# Changing a minibinder against a Mycobacteroides SRPBCC family protein

Target, an SRPBCC family protein from Mycobacteroides: MPFIKRCYPASVDRVWSVFVGLEDPAPDEPGLWSFDATGYEPVVGKKFNLRCLPILGTRFNGNFDCKVIAVEPQKLWVTTLEAEASRGPSARWVQQVAFTDHYGGTILNWNLSGVQTADPHERFLYRFYSGSASQALTDLGNYLERTRPQLWQTAR

Starting binder: MKSDKELEREFNLIIKAYRAFFKSMARSNPEALKELLNEMKESYEESLSEYTDEDEKKRLKLLYKKLSDIIKDFISKLE

Modelled complex:
Amino acid sequence: MPFIKRCYPASVDRVWSVFVGLEDPAPDEPGLWSFDATGYEPVVGKKFNLRCLPILGTRFNGNFDCKVIAVEPQKLWVTTLEAEASRGPSARWVQQVAFTDHYGGTILNWNLSGVQTADPHERFLYRFYSGSASQALTDLGNYLERTRPQLWQTAR
Amino acid sequence: MKSDKELEREFNLIIKAYRAFFKSMARSNPEALKELLNEMKESYEESLSEYTDEDEKKRLKLLYKKLSDIIKDFISKLE
Repeated sequence: MPFIKRCYPASVDRVWSVFVGLEDPAPDEPGLWSFDATGYEPVVGKKFNLRCLPILGTRFNGNFDCKVIAVEPQKLWVTTLEAEASRGPSARWVQQVAFTDHYGGTILNWNLSGVQTADPHERFLYRFYSGSASQALTDLGNYLERTRPQLWQTAR
Repeated sequence: MKSDKELEREFNLIIKAYRAFFKSMARSNPEALKELLNEMKESYEESLSEYTDEDEKKRLKLLYKKLSDIIKDFISKLE
């Protein structure tokens, strides 16, 4: 079972708000996602697309048809991911992100289920997607640090 | 829009993923690995003809060049 664990020195409320507000925070800043997300809103039932570079030599064209299936504020965010195939079967995954308070900070757990690891094309897609997710979660941490509330800094 | 930094990280992740894929295929289905080189060329040429941004074309060309070198190395080891 593939998963990623991250610890953020930021409250669960703050981590959640940044994570689910997946719209670009400013035109000149790096996005929090490595994919172009079209039509995303953090609302159960919302369908959206994730798009990446063409995946040369595989059956996958780089487009994911996605749907938000759970939003529990500050606790759980879940989507389906269906990777389009030009021929043969699509990859059909469930992406889950869980948030836990940890001494005033946040533990974030990301995982995928439904990955068919016996299929070499799906293993490649999984490694690519997981790497992109890992990078996005690192960028989230960097963003949280850059935007740290100034309360204690101004009170010195 | 993706930054240069984000594109470079994505590129490195793609290369790493492809190495693992080629290694797995070389072990389990070496004839398919040889066919994959041709399929990559066809995918590349079709994608290149559809791109309009010169920077994206440049990155796709670099990707294909690196992947071609890598897969040819795996194929040479089958002999």

All structures and binding outcomes here are predicted, and none has been measured.

## Round 1: K2L, R9K, I14M, Y18Q

How do these changes compare with the starting binder, the first template?

The variant is a poorer predicted binder and cannot be placed reliably on the target. In the template, binder K2 and Y18 hydrogen-bond to the backbone of target S34 and L56, R9 pairs with target D139, and I14 and Y18 meet target F128 and F124. Any of the four changes could be responsible.

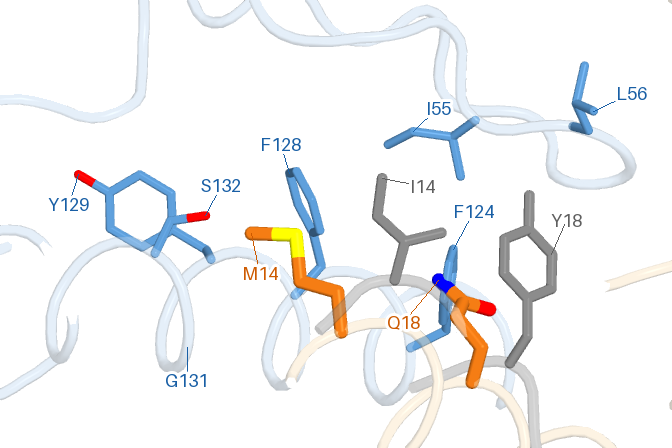
Y18Q and I14M overlaid on the template's pose near target L56, F124 and F128, with old side chains gray, new ones orange and target residues blue. These views use one predicted model apiece and draw its polar contacts as dashes; the text counts only contacts that most of the models share.

## Round 2: E10D, Y64M

What follows from shortening an acid in helix 1 and replacing a ring in helix 3?

Affinity is expected to fall, and the binding mode becomes uncertain. Binder E10 only grazes target S34, C52 and L53, whereas Y64 rests against target L56, so losing the ring may matter more.

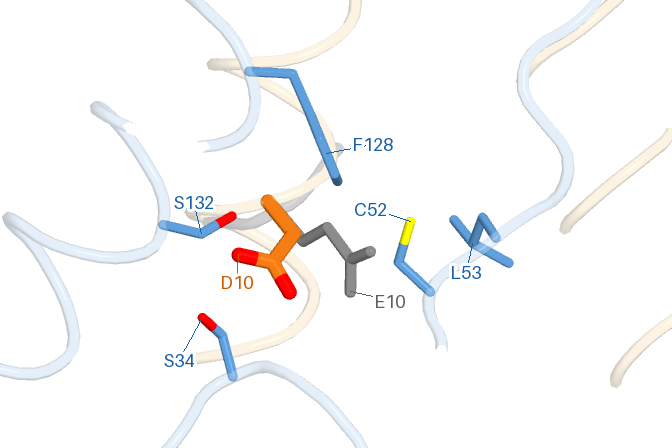
E10D overlaid on the template's pose near target S34, C52 and L53.

## Round 3: Y18V, F21H

Can valine and histidine replace two helix 1 aromatics?

The pair scores below the template, without a dependable pose. Both original rings lie against target F124. Valine is shorter and lacks tyrosine's hydroxyl, while histidine brings polarity to a greasy surface.

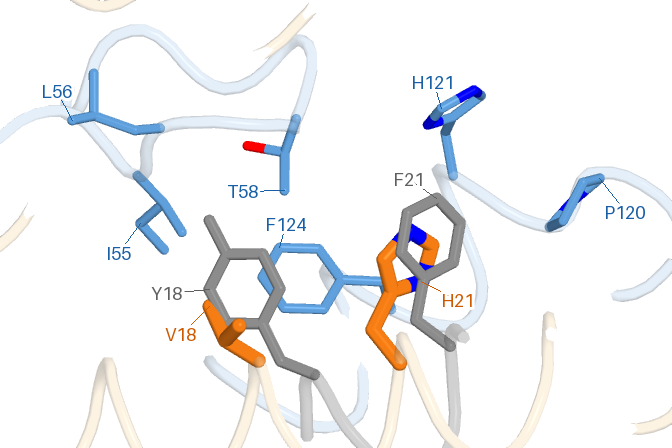
F21H and Y18V near target L56, H121 and F124.

## Round 4: L13K, Y18F, Y44L, Y51F

What happens when three tyrosines and a leucine change?

Predicted binding weakens, and the placement is unclear. Binder Y18 and Y51 keep rings where they met target F124 and P54, but F18 has no hydroxyl to offer the target's L56 backbone. Binder L13 and Y44 make only glancing contacts in the template.

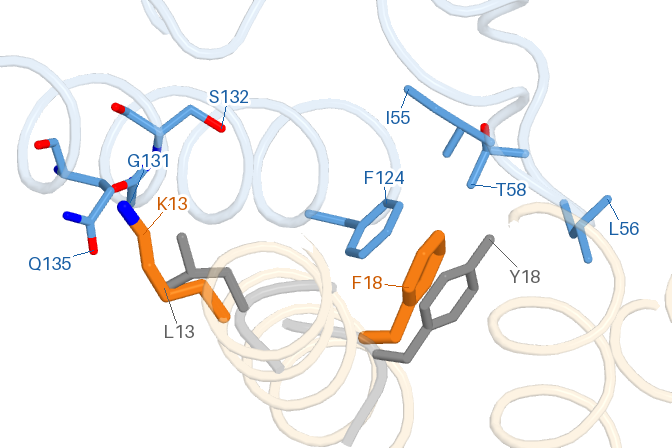
Y18F and L13K overlaid on the template's pose near target L56, F124 and Q135.

## Round 5: E10I, L63W

How does the design respond to two more hydrophobic residues?

It is a poorer predicted binder, with no trustworthy pose. Binder E10 is peripheral, but L63 in helix 3 sits against target L56, where tryptophan may be too bulky.

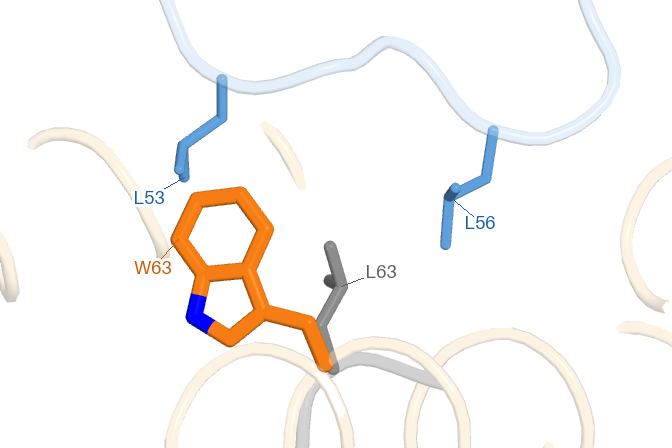
L63W overlaid on the template's pose beside target L53 and L56.

## Round 6: R9Q, L36A

What comes of removing a charge and trimming a leucine?

These changes are expected to reduce affinity, and the docking is again doubtful. Glutamine cannot reproduce binder R9's salt bridge to target D139, and alanine offers less surface than helix 2's L36 presents to target G57.

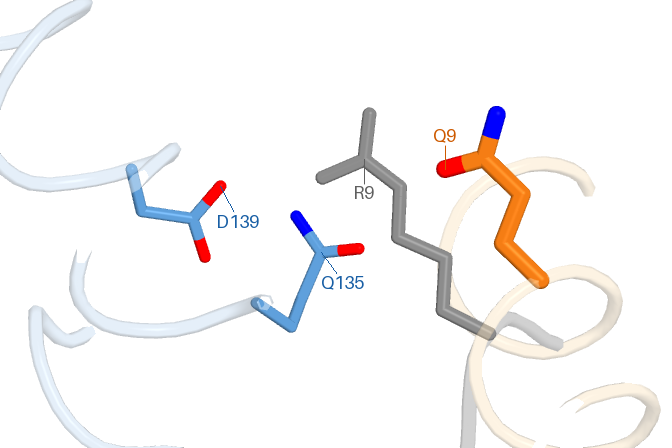
R9Q overlaid on the template's pose near target Q135 and D139.

## Round 7: A17E, M25Q, L36Q, Y64M

How does a more polar binder fare?

It scores below the template and finds no convincing position. A17E puts a charge near target F124 and F128, a plausible penalty. Binder L36 and Y64 had met target G57 and L56, while M25 had no consistent partner.

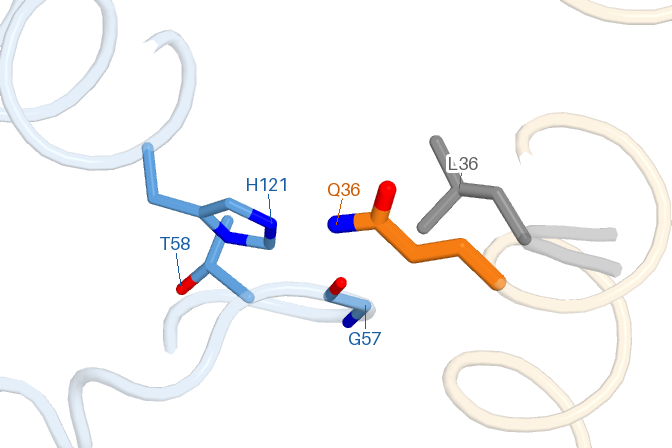
L36Q overlaid on the template's pose near target G57, T58 and H121.

## Round 8: R9K, M40I

What do two conservative swaps do?

They give a better predicted binder, which becomes the template. Binder K9 keeps the salt bridge to target D139, adds one to E29 and touches P30. In helix 2, I40 meets target L56 as methionine did. Binder A17, R59 and L67 gain contacts with target F128, L53 and L56 respectively, while L36 leaves target G57, suggesting a shift in seating.

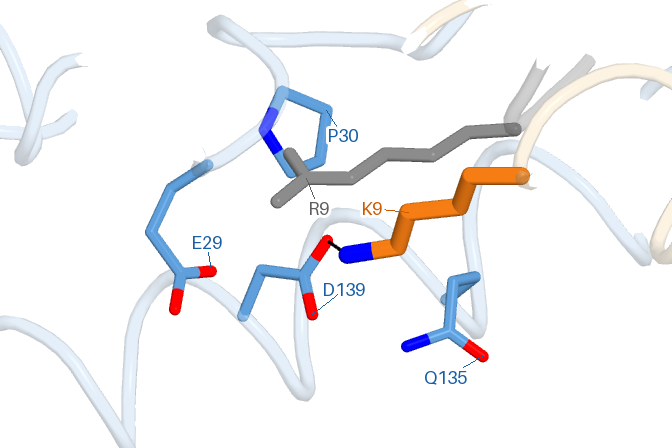
R9K near target E29, P30 and D139, with the old binder overlaid on the new pose.

## Round 9: E6Q, E10Q, L13I, E39A

What is the effect of removing three acids and swapping leucine for isoleucine?

The set is expected to enhance affinity and is carried forward. Previously marginal, binder positions 6 and 10 now engage: Q6 touches target P30, and Q10 hydrogen-bonds to the target's S34 backbone. Binder I13 adds target S132 to its Q135 contact, while position 39 still just brushes target G57. Neutral amides may suit the neighborhood of the target's acidic E29 and D36.

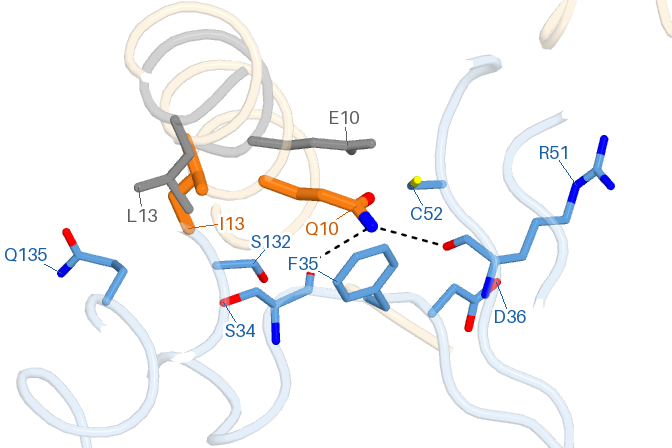
E10Q and L13I near target S34, D36, S132 and Q135.

## Round 10: Y18H, I40R, E56K, R59K

Where do histidine and three basic substitutions leave the design?

It scores far below the template, and its pose becomes unreliable. Binder Y18 had spanned target L56, F124 and F128, and I40R puts a charge against target L56, so either could be costly. Binder R59 had touched target L53, and E56 had no regular partner.

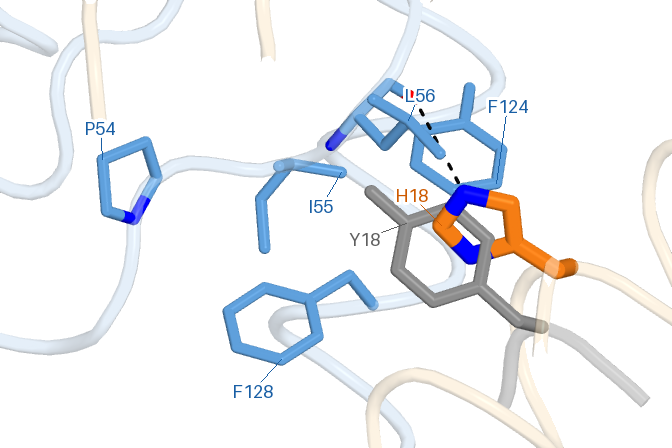
Y18H near target P54, L56, F124 and F128.

## Round 11: F21I, S47A

What happens when a ring and a hydroxyl give way to aliphatic groups?

The result is a far better predicted binder and the next template. Binder I21 retains target F124 and R127 and adds F128, so a branched chain may fit these rings more closely. A47 stays against target P54, whose nonpolar ring may prefer alanine to serine. Binder I13 also picks up target S34, and L36 reaches target F124. Neither change is tested alone.

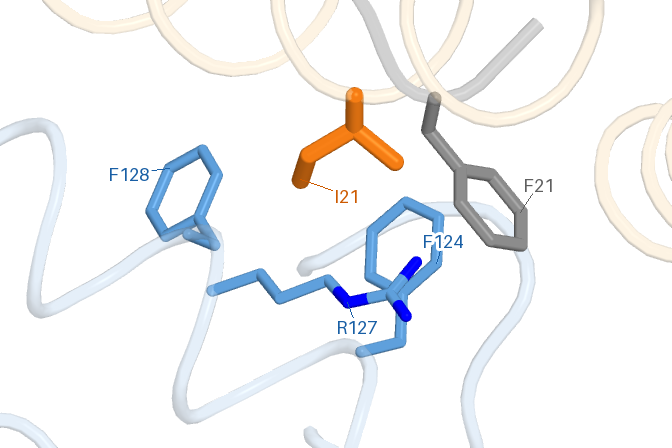
F21I beside target F124, R127 and F128.

## Round 12: A17L, L36K

How do a larger side chain in helix 1 and a lysine in helix 2 perform?

Together they score above the template and replace it. Binder L17 extends from target F128 to G131 and S132, probably filling room beside the glycine. K36 keeps the contact with target F124 and adds a hydrogen bond to the target's G57 backbone. Binder F22 joins at target F124, while I13 loses target S34.

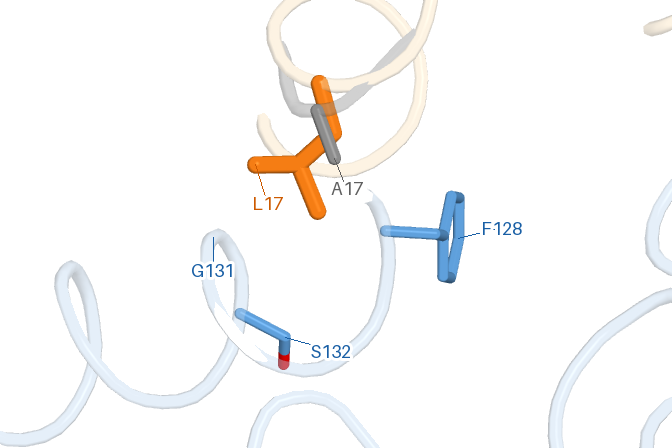
A17L beside target F128, G131 and S132.

## Round 13: K2R, S24N, K36I, I40W

What follows from exchanging two lysines and enlarging two other residues?

Predicted affinity drops sharply. Binder R2 still touches target D36 but loses the salt bridge, and I36 gives up the hydrogen bond to target G57. W40 remains on target L56, and position 24 only skims target R127. Binder F11 and R59 lose target L53, perhaps displaced by the tryptophan, although E46 gains a hydrogen bond to target S86.

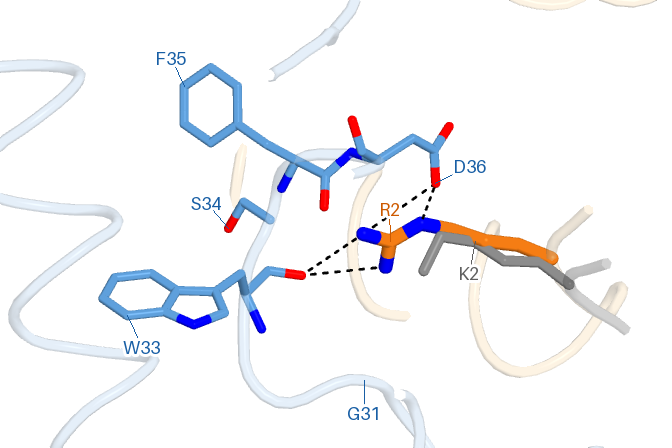
K2R near target S34, F35 and D36.

## Round 14: M1S, I14M

Does moving a methionine from the terminus to helix 1 matter?

The variant scores about level with the template, which stays. Binder M14 adds target C52 and L53 to the F128 contact, while K2 loses target D36, salt bridge included. Position 1 has no lasting contact either way. Gains and losses may cancel.

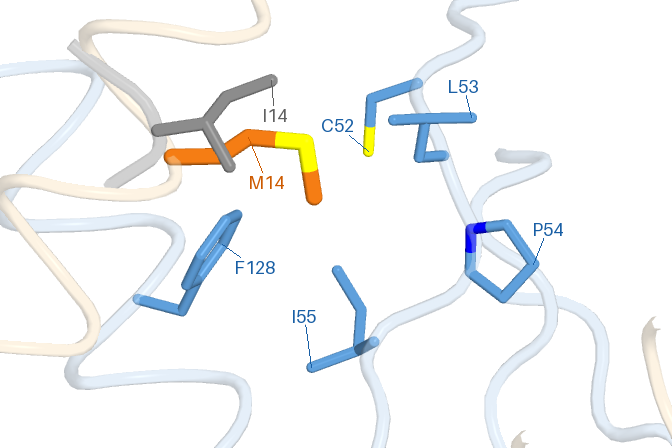
I14M near target C52, L53 and F128.

## Round 15: K2L, S28I

What do two nonpolar substitutions bring?

They make a far poorer predicted binder. Binder L2 touches target D36 without a salt bridge, Y18 loses its hydrogen bond to the target's P54 backbone, and position 28 stays out of contact. That salt bridge also vanishes in round 14 at no net cost, so the contacts do not fully explain the drop.

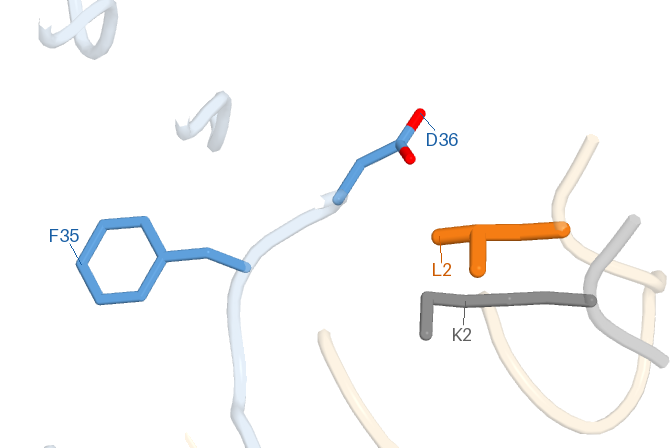
K2L beside target F35 and D36.

## Round 16: F11I, I40W, E56W, L63I

How do two tryptophans and two isoleucines fare?

They are expected to reduce affinity greatly. Binder I11 loses target L53, W56 forfeits the salt bridge to target R51, and I63 keeps target L53 but loses L56. W40 still meets target L56, yet binder L67 and L60 pull away from target L56 and P54, possibly through crowding. Binder K2's salt bridge also goes.

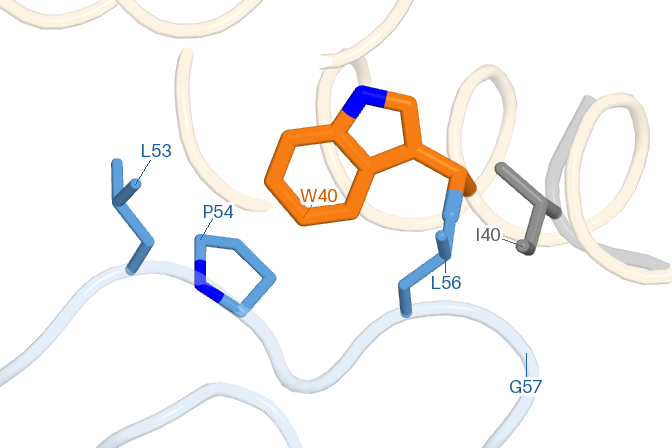
I40W near target L53, P54, L56 and G57.

## What this target wants

Which design leads, and what do the predictions favor?

The round 12 design scores far above the start and has a confidently predicted interface. It carries E6Q, R9K, E10Q, L13I, A17L, F21I, L36K, E39A, M40I and S47A.

Final binder: MKSDKQLEKQFNIIIKLYRAIFKSMARSNPEALKEKLNAIKESYEEALSEYTDEDEKKRLKLLYKKLSDIIKDFISKLE

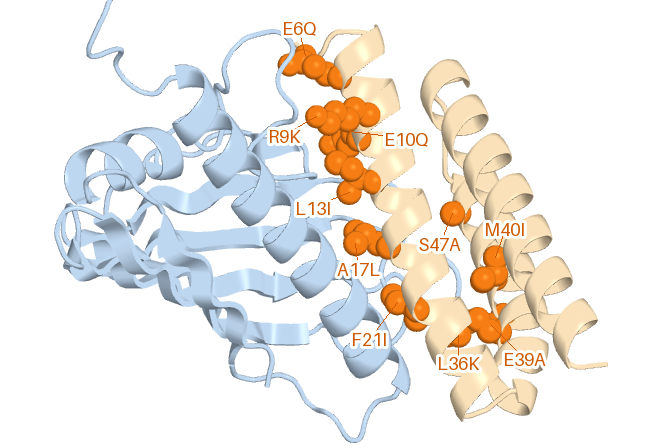
The final complex, with the target pale blue, the binder pale orange and side chains that differ from the start as orange spheres.

The predictions favor covering two hydrophobic patches. The target helix bearing F124 and F128 takes aliphatic side chains at binder 14, 17 and 21, alongside Y18 and F22. The target's L53, P54 and L56 loop takes compact nonpolar residues at binder 40, 47, 60, 63 and 67, with rings at 11, 44 and 51.

Polar contacts complete the fit. Binder Y18, K36 and S43 hydrogen-bond to that loop's backbone, and Q6 and Q10 to target E29 and D36. Binder K2, E46 and E56 form salt bridges with target D36, R87 and R51.

Because changes always come in groups, the cautions are inferences. The predictions favor keeping binder Y18 and K2, and avoiding acids at 6, 10 and 17, arginine or tryptophan at 40, and tryptophan at 63.